Student: Which surface of the target does this binder cover? The target is dimethylargininase from Clostridiaceae, and these are the starting sequences.
Target: MQKKERQIETPYIKEFSEKHHFKLYEMENNIEGGDVLHHNDVIFVGLSSRTKLAAIDELKAAFSKFKISAEVIPISFDTTKPHLDCVFNTLDKDHGVICPYVFNYQDIRKYVPNLYEITKTDADNFGTNFVNLGNKKVLCSNMNVADMLNNEGCDVQYIDYSEINKNEGSLGCSILYLNRNRKF
Starting binder: QYISRFFFGDFGIQFSPFKNDDGERIIVVFLFNPKSGKLSLFIFDVDDDDDDEDDGFKKALKILEKLAKYMKDKKLRKALEEIVKVMKEIEKQ

Computed backbone of the complex, before any changes:
Amino acid sequence: MQKKERQIETPYIKEFSEKHHFKLYEMENNIEGGDVLHHNDVIFVGLSSRTKLAAIDELKAAFSKFKISAEVIPISFDTTKPHLDCVFNTLDKDHGVICPYVFNYQDIRKYVPNLYEITKTDADNFGTNFVNLGNKKVLCSNMNVADMLNNEGCDVQYIDYSEINKNEGSLGCSILYLNRNRKF
Amino acid sequence: QYISRFFFGDFGIQFSPFKNDDGERIIVVFLFNPKSGKLSLFIFDVDDDDDDEDDGFKKALKILEKLAKYMKDKKLRKALEEIVKVMKEIEKQ
Repeated sequence: MQKKERQIETPYIKEFSEKHHFKLYEMENNIEGGDVLHHNDVIFVGLSSRTKLAAIDELKAAFSKFKISAEVIPISFDTTKPHLDCVFNTLDKDHGVICPYVFNYQDIRKYVPNLYEITKTDADNFGTNFVNLGNKKVLCSNMNVADMLNNEGCDVQYIDYSEINKNEGSLGCSILYLNRNRKF
Repeated sequence: QYISRFFFGDFGIQFSPFKNDDGERIIVVFLFNPKSGKLSLFIFDVDDDDDDEDDGFKKALKILEKLAKYMKDKKLRKALEEIVKVMKEIEKQ
């Protein structure tokens, strides 16, 4: 591989990062954000049309190189769905929502033992694209899944999916809907 | 455990707290760049002697400020600066 594929890691940035005690790694293989789901001590990575096994192998190698104590778990699913977040999501350390588009759900169950299974129809209607806010609070755009989660003890607020997947408008609105799932 | 995802346009960033092989706390920042289709990882050591007074939101804010200061890509730097601005407003809540 030629060094020109690492152009964003200039000598200045690399020297500064070493002085300030952080490290930078830029992946060469394509990986979609919707395919990456952090859960506890693992990263689930969806094998979608745009995220392939080579990206997973590269991420594993990076974790090993930087001594990151986390497992990278590949998840196989029907690639007519664009990303992992269209077929699987988590609610808390032990619970998640999954559908029959996922092929190797046993690899998920090892880390998320309590899976609520929804239909393909509900998955097609954004059933797993909900926003997990933590503390059993969820923003959901699928009425059937919202009802199910509410019956299971979640505090579920219905929201139109365009608000969840909003990529325009103020950054504050986007942050409020997508990354308040843990106040830390 | 702190998991936080931020979106601005197609740009995405995720803060993932982990431990290293020595059991020390780290934060891996995943930066999703939709223009290149690439993922960048920024690995930050977290002081193991820190008490629980600082939440991960404040730690994430400090990391973003450092990254925005040193990014050369003008569009990415502007996006990071806007995220920092919004996070500061949220911190007031």

Tutor: It covers a mostly greasy face. One part is a target helix carrying Tyr12 and Phe16, beside a strand and loop running from Phe22 to Ile31. Further along lie the target's Val36, His38, Ile43, Phe63 and Ile68, and near its chain end Arg182 and Phe184. The binder's fourth strand lines up against the target's edge, with Leu39, Leu41 and Ile43 pairing backbone to backbone with the target's Met27, Tyr25 and Lys23. Structures and binding outcomes alike are computed here, not measured: each complex is modelled, and its interface is used to judge binding.

Student: Take the first trial, Tyr2Asn + Leu39Ile + Val86Ile. In the starting design, Tyr2 lies against the target's Arg182, Leu39 adds side-chain packing on Met27 and Ile31 to its backbone pairing, and Val86 has no steady contact. Does this variant enhance binding to the target?

Tutor: No, predicted binding is unaltered, so the starting design remains the baseline. Asn2 still touches the target's Arg182 and now hydrogen-bonds to it, Ile39 keeps every contact Leu39 had, and Ile86 finds nothing steady. Leucine and isoleucine are similar in size and greasiness, which probably explains the calm at 39.

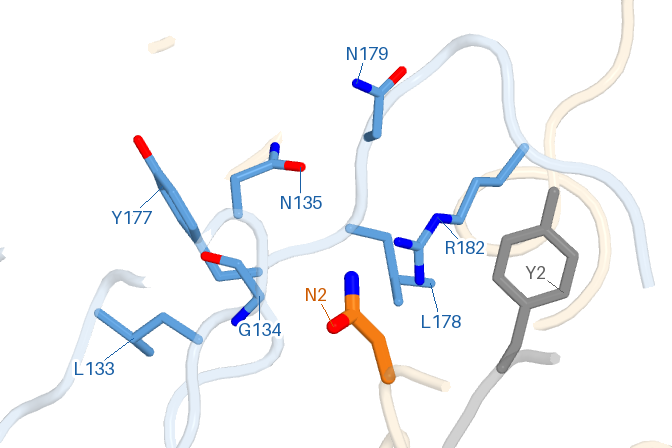
Close-up of Tyr2Asn, with the old binder laid onto the new pose: old side chain gray, new one orange, and target residues including Tyr177 and Arg182 blue. Only one of the repeated predictions is pictured each time, with dashes for its possible hydrogen bonds; the discussion ignores those that don't recur across predictions.

Student: Assume Gln1Tyr + Phe18Trp + Leu39Asn + Asp45Glu were introduced. Gln1 and Asp45 make only marginal contacts, while Phe18 sits among the target's His38, Asp41, Ile43, Ile68 and Ala70. Is binding predicted to drop?

Tutor: Yes, it's predicted to drop, and the baseline stands. Trp18 keeps all five of Phe18's neighbors. Asn39 keeps its backbone pairing and its side chain bonds to the backbone of the target's Ile31, but it no longer packs on Met27. Tyr1 rests on the target's Asp92, Glu45 touches nothing steadily, and the whole pose shifts. A polar asparagine may suit the greasy Met27 poorly, though four substitutions came together and none can be singled out.

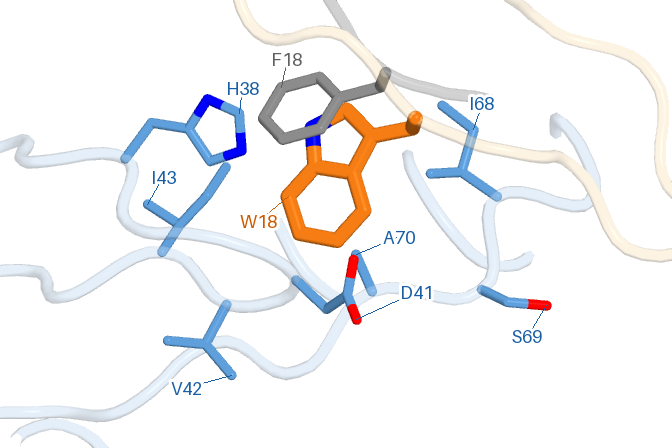
Close-up of Phe18Trp, with target residues including His38, Ile43 and Ile68.

Student: Would Tyr2Leu + Ile3Pro + Tyr70Glu hurt how this binder sticks to the target? Tyr2 still has Arg182, Ile3 leans on the target's His38, and Tyr70 packs on its Tyr12 and Phe16.

Tutor: Yes, it's predicted to hurt, so nothing is carried forward. Leu2 has no steady contact, and Pro3 moves to the target's Leu133. Glu70 keeps Phe16 and hydrogen-bonds to Tyr12 instead of packing on it. The pose shifts as well, and the binder's Phe57 leaves the target's Phe184. Leucine cannot hydrogen-bond to Arg182 as asparagine did, which may matter, but the contacts don't separate the three changes.

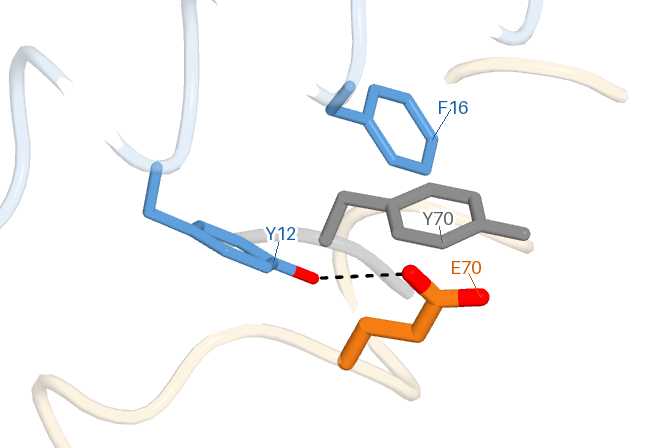
Close-up of Tyr70Glu, with the old binder laid onto the new pose and target residues Tyr12 and Phe16.

Student: What's the verdict on Lys59Val + Lys62Ser? Both lysines are on the binder's first helix, and neither has a steady contact.

Tutor: Favourable: binding is predicted to improve, and this variant becomes the baseline. Val59 now packs on the target's Phe184, while Ser62 still touches nothing steadily. Around them, Tyr2 gains the target's Lys183, and Phe57 trades Phe184 for Asn179. The likely reason is that a greasy valine suits an aromatic neighbor better than a charged lysine does, though the pair was never split.

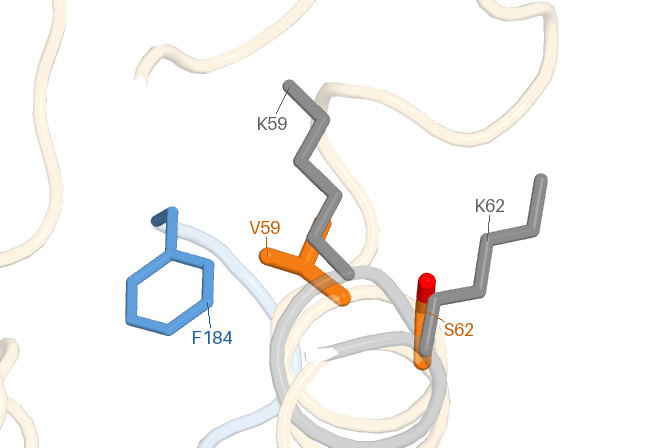
Close-up of Lys59Val + Lys62Ser, with target residue Phe184.

Student: Does the Gln1His + Phe42Tyr variant enhance binding? Gln1 only grazes the target, near Asp92, Tyr177 and Lys183. Phe42 packs on the target's Phe22 and Leu24.

Tutor: No, binding is predicted to be unaltered, and the baseline stays. His1 has no steady contact, while Tyr42 packs on the same two target residues. Tyrosine keeps the aromatic ring, which probably preserves that packing.

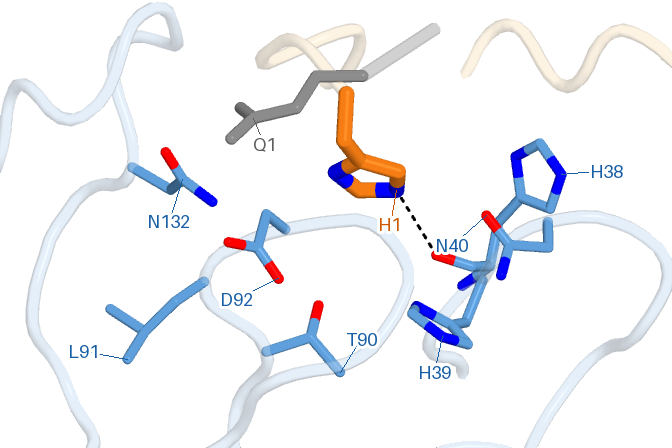
Close-up of Gln1His, with target residues including His38, Asn40 and Asp92.

Student: Assume Asn20Tyr + Pro34Asn + Ser40Asn + Asp50Glu were introduced. Asn20 brushes the target's Lys67 and Ser69, Ser40 brushes its Leu24, Tyr25 and Glu26, and Pro34 and Asp50 touch nothing steadily. Is binding predicted to drop?

Tutor: No, it's predicted to rise, and all four substitutions join the baseline. Tyr20 hydrogen-bonds to the target's Lys23, and Asn40 packs firmly on Leu24 and Glu26. Asn34 only comes near Gly33, and Glu50 remains without contact. The larger side chains at 20 and 40 plausibly reach more of the target, but the credit is shared by the set.

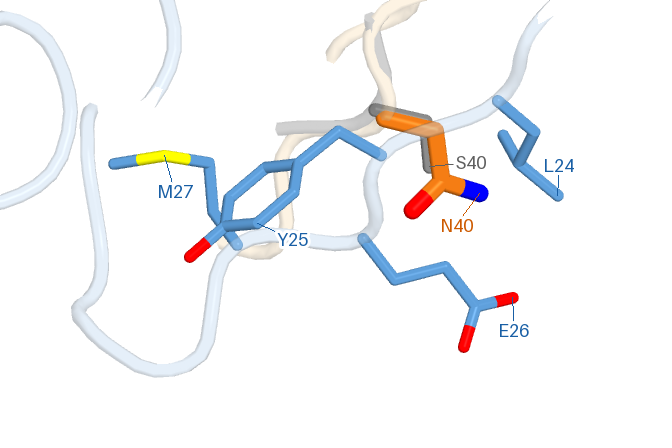
Close-up of Ser40Asn, with target residues Leu24, Tyr25, Glu26 and Met27.

Student: Would Phe18Thr + Phe44Tyr hurt how this binder sticks? Phe18 still has its five neighbors, and Phe44 packs on the target's Phe22.

Tutor: Likely no real effect, by the predictions, so the baseline is unchanged. Thr18 is small and keeps only the target's Ala70, whereas Tyr44 holds on to Phe22. The pose shifts, and the binder's Phe7 and Phe8 pick up the target's Ser170 and Cys173. Those gains may offset what position 18 gives up.

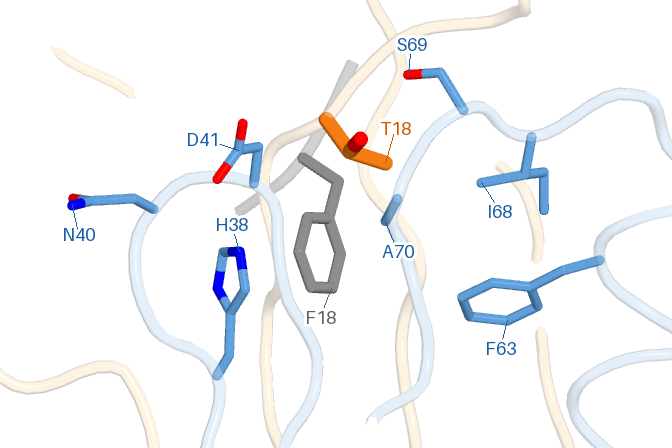
Close-up of Phe18Thr, with target residues including His38, Ile68 and Ala70.

Student: What's the verdict on Ile26Val + Ser36Lys? Ile26 packs on the target's Ile68, and Ser36 makes a backbone hydrogen bond to its Asn30.

Tutor: Neutral. Binding is predicted to be unchanged, and the baseline stays. Val26 still packs on Ile68, as expected of another greasy side chain. Lys36 is left with only a glancing approach to Asn30, and Tyr20 swaps its hydrogen bond with the target's Lys23 for packing on Ile68.

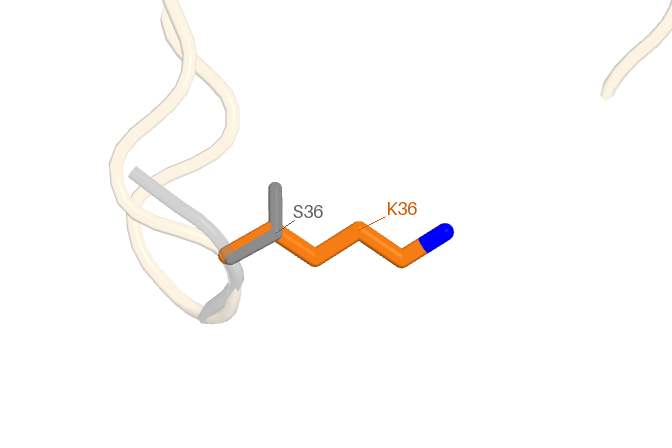
Close-up of Ser36Lys, where no target residue is close enough to be drawn.

Student: Does Phe32Trp + Leu39Gly + Glu82Gln enhance binding? Phe32 packs on the target's Glu32, Gly33 and Val36, Leu39 has Met27 and Ile31, and Glu82 has no steady contact.

Tutor: No, the prediction is unaltered binding, with the same baseline. Trp32 keeps only Gly33. Gly39 has no side chain to pack, yet its backbone pairing with Met27 survives. Gln82 is still idle. The contacts don't fully explain why so much lost packing costs nothing, though the surviving pairing may help.

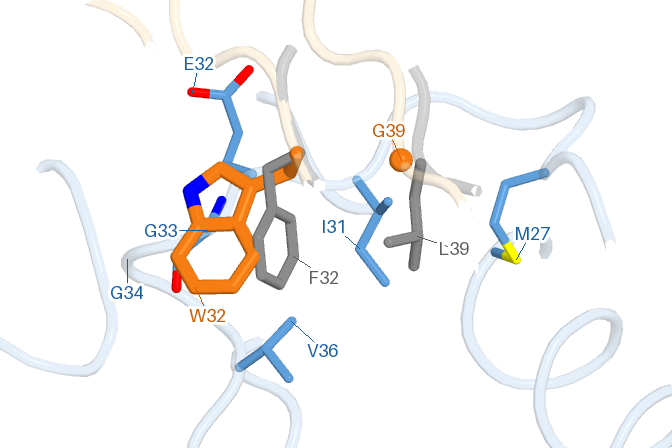
Close-up of Leu39Gly and Phe32Trp, with target residues including Met27, Ile31, Gly33 and Val36.

Student: Assume Asp21Asn + Phe42Leu + Val86Ala were introduced. Asp21 pairs by backbone with the target's Lys67 and packs on it, Phe42 has Phe22 and Leu24, and Val86 has nothing steady. Is binding predicted to drop?

Tutor: Yes, it's predicted to drop, and the baseline holds. Asn21 and Leu42 keep their predecessors' contacts, and Ala86 even reaches the target's Leu171. The pose shifts, however, and Tyr70 loses the target's Phe22. Leucine lacks the aromatic ring that Phe and Tyr offer at 42, which may matter, but the contacts don't settle it.

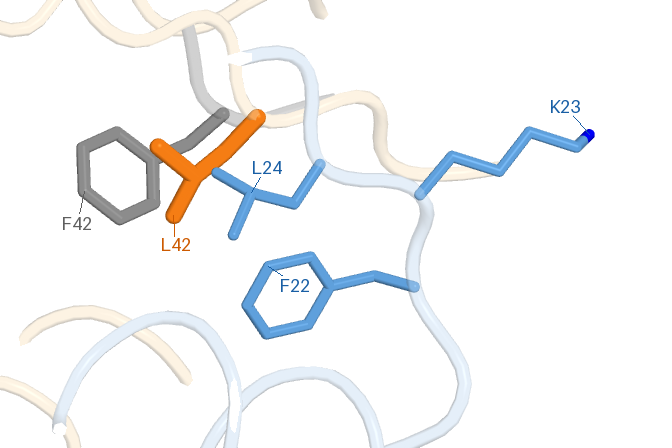
Close-up of Phe42Leu, with target residues Phe22, Lys23 and Leu24.

Student: Would Asp45Gln + Tyr70Glu + Glu91Leu hurt how this binder sticks? Tyr70 now packs on the target's Phe16, Phe22 and Leu24, and the other two have no steady contact.

Tutor: No, it should help, actually, according to the predictions, and it becomes the baseline. Glu70 forms a salt bridge with the target's Lys19, hydrogen-bonds to His20 and still packs on Phe16. Gln45 and Leu91 stay out of contact. The pose shifts, and Phe7 and Gly9 gain backbone bonds to the target's Ser170 and Glu168. A negative side chain beside Lys19 is the plausible attraction. That salt bridge was absent when Glu70 was tried earlier, in different company.

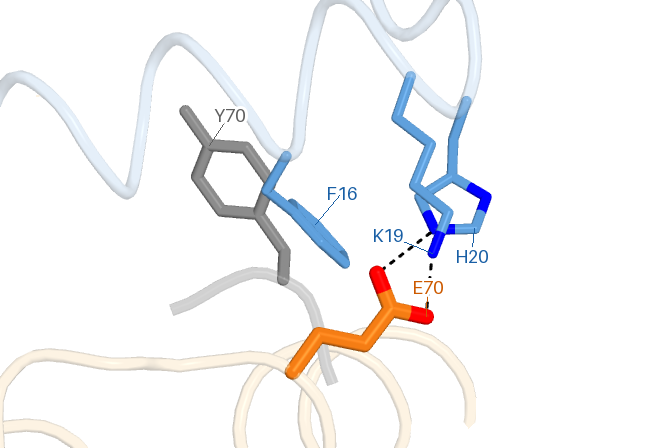
Close-up of Tyr70Glu, with the old binder laid onto the new pose and target residues Phe16, Lys19 and His20.

Student: What's the verdict on Asp21Asn + Phe32Ser + Leu41Tyr + Lys72Leu? Asp21 and Phe32 have their usual contacts, Leu41 pairs with and packs on the target's Tyr25, and Lys72 packs on Tyr12 and forms a salt bridge with Glu15.

Tutor: Unfavourable, with much weaker binding predicted, so the baseline stays. Asn21 keeps its backbone bond but not its packing. Ser32 merely grazes Gly33, Tyr41 loses the backbone pairing, and Leu72 shifts to the target's Gln7. An uncharged leucine cannot replace the salt bridge to Glu15, but that is one loss among several.

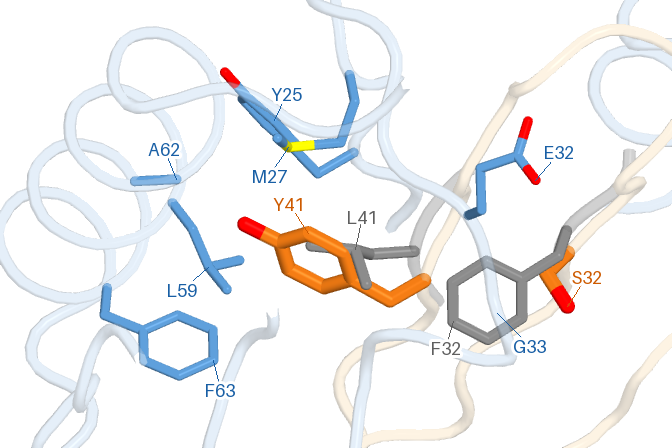
Close-up of Leu41Tyr and Phe32Ser, with target residues including Tyr25, Met27, Gly33 and Phe63.

Student: Does Phe30Met + Phe44Pro enhance binding? Phe30 packs on the target's Ile43, and Phe44 on its Phe22.

Tutor: No, it's predicted to reduce binding, and the baseline stands. Met30 only skims Ile43 and Phe63, while Pro44 still packs on Phe22. The pose shifts too, and the binder's Arg5 loses its salt bridge with the target's Asp85. That lost charge pair may contribute, but the two substitutions can't be told apart.

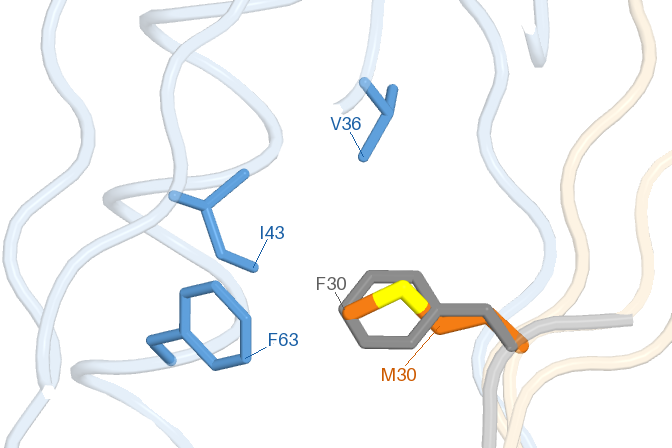
Close-up of Phe30Met, with target residues Val36, Ile43 and Phe63.

Student: Assume Ser36Thr + Asp48Glu + Val86Ile + Lys92Asn were introduced. Ser36 packs on the target's Arg6, Val86 now packs on its Gly172, Cys173 and Leu176, and the other two have no steady contact. Is binding predicted to drop?

Tutor: Yes, predicted to drop sharply, so the baseline is kept. Thr36 just skims Asn30, and Ile86 loses all three of valine's contacts. Glu48 and Asn92 remain idle. Arg5 again loses Asp85, and the backbone bonds from Phe7 and Gly9 go as well. Isoleucine's extra bulk may fit badly now that 86 is in contact. It made no difference in the first trial, when 86 touched nothing.

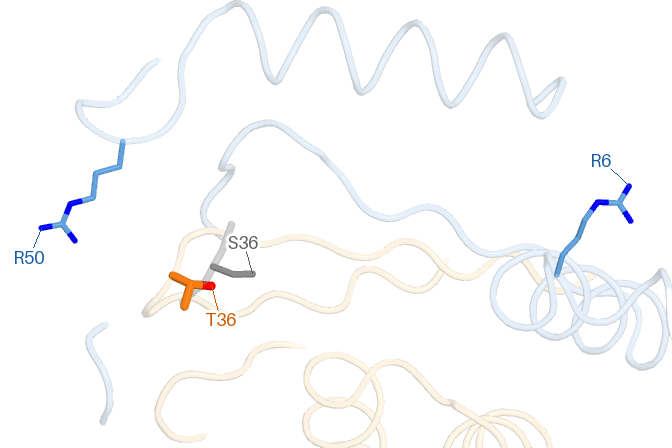
Close-up of Ser36Thr, with target residues Arg6 and Arg50.

Student: Would Phe11Arg + Lys35Glu + Met71Gln + Leu76Ile hurt how this binder sticks? Phe11 packs on the target's Glu9, Lys35 makes a backbone hydrogen bond to Arg50, Met71 packs on Tyr12 and Ile13, and Leu76 on Glu9 and Ile13.

Tutor: Yes, it's predicted to hurt badly, and the baseline stays. Arg11, Gln71 and Ile76 all end up without steady contact, and Glu35 only grazes Arg50. The pose shifts, and the backbone bonds from Phe7 and Gly9 disappear again. Polar glutamine is probably a poor match for the target's greasy Ile13, but four changes share the blame.

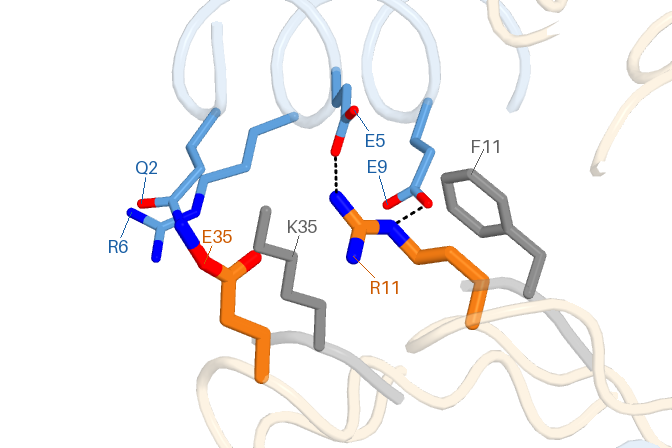
Close-up of Lys35Glu and Phe11Arg, with target residues Gln2, Glu5, Arg6 and Glu9.

Student: What's the verdict on Asp10Asn + Gln14Leu? Asp10 has no steady contact, and Gln14 just brushes the target's Val36, His38 and Ile43.

Tutor: Neutral. Binding is predicted to be unchanged, and the baseline stays. Leu14 packs on His38, and Asn10 remains idle. Greasy leucine probably favors that packing, but the extra contact brings no predicted gain.

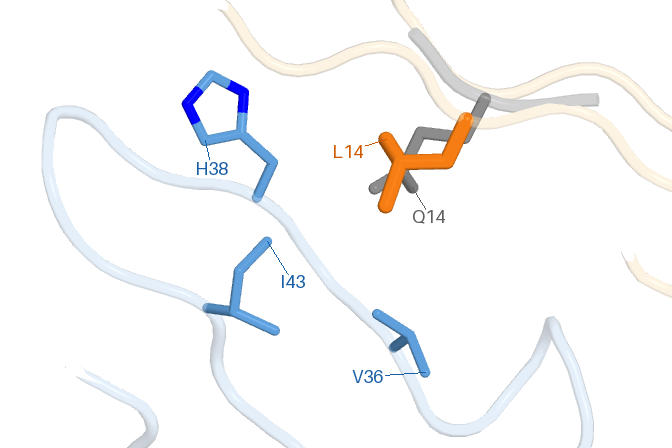
Close-up of Gln14Leu, with target residues Val36, His38 and Ile43.

Student: So which design comes out on top?

Tutor: The baseline set by Asp45Gln + Tyr70Glu + Glu91Leu, which also carries the substitutions at 20, 34, 40, 50, 59 and 62. It is predicted to bind far better than the starting design.
Best design: QYISRFFFGDFGIQFSPFKYDDGERIIVVFLFNNKSGKLNLFIFQVDDDEDDEDDGFKVALSILEKLAKEMKDKKLRKALEEIVKVMKEILKQ

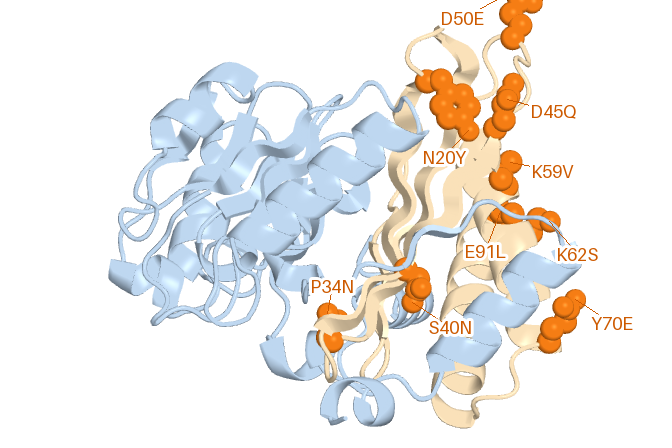
The whole final complex, target pale blue and binder pale orange, with the side chains that differ from the start as orange spheres.

Student: What does this target want from a binder, then?

Tutor: The predictions favor a fourth strand that keeps its backbone pairing through 39, 41 and 43. At 39 the side chain looks flexible, since Ile and even Gly are tolerated, though Asn appears in a weaker set. Position 42 seems to want an aromatic ring against the target's Phe22 and Leu24. Tyr is tolerated there, while Leu comes with a loss.

On the helices, a greasy residue at 59 suits Phe184, and Glu70 suits Lys19 and His20 once the pose allows it. Lys72 pairs with Glu15, and Met71 and Leu76 cover Ile13. Val86 looks best left alone once it is in contact. Tyr20 and Asn40 belong to a favorable set.

What to avoid, with the doubt that grouped substitutions leave: shrinking Phe32 to serine, although Trp is tolerated; putting Tyr at 41; and swapping the greasy residues at 11 and 71 for polar or charged ones. Position 18 is more forgiving than its many contacts suggest, since Thr there costs nothing in its trial. Whether any of these designs really binds remains unknown.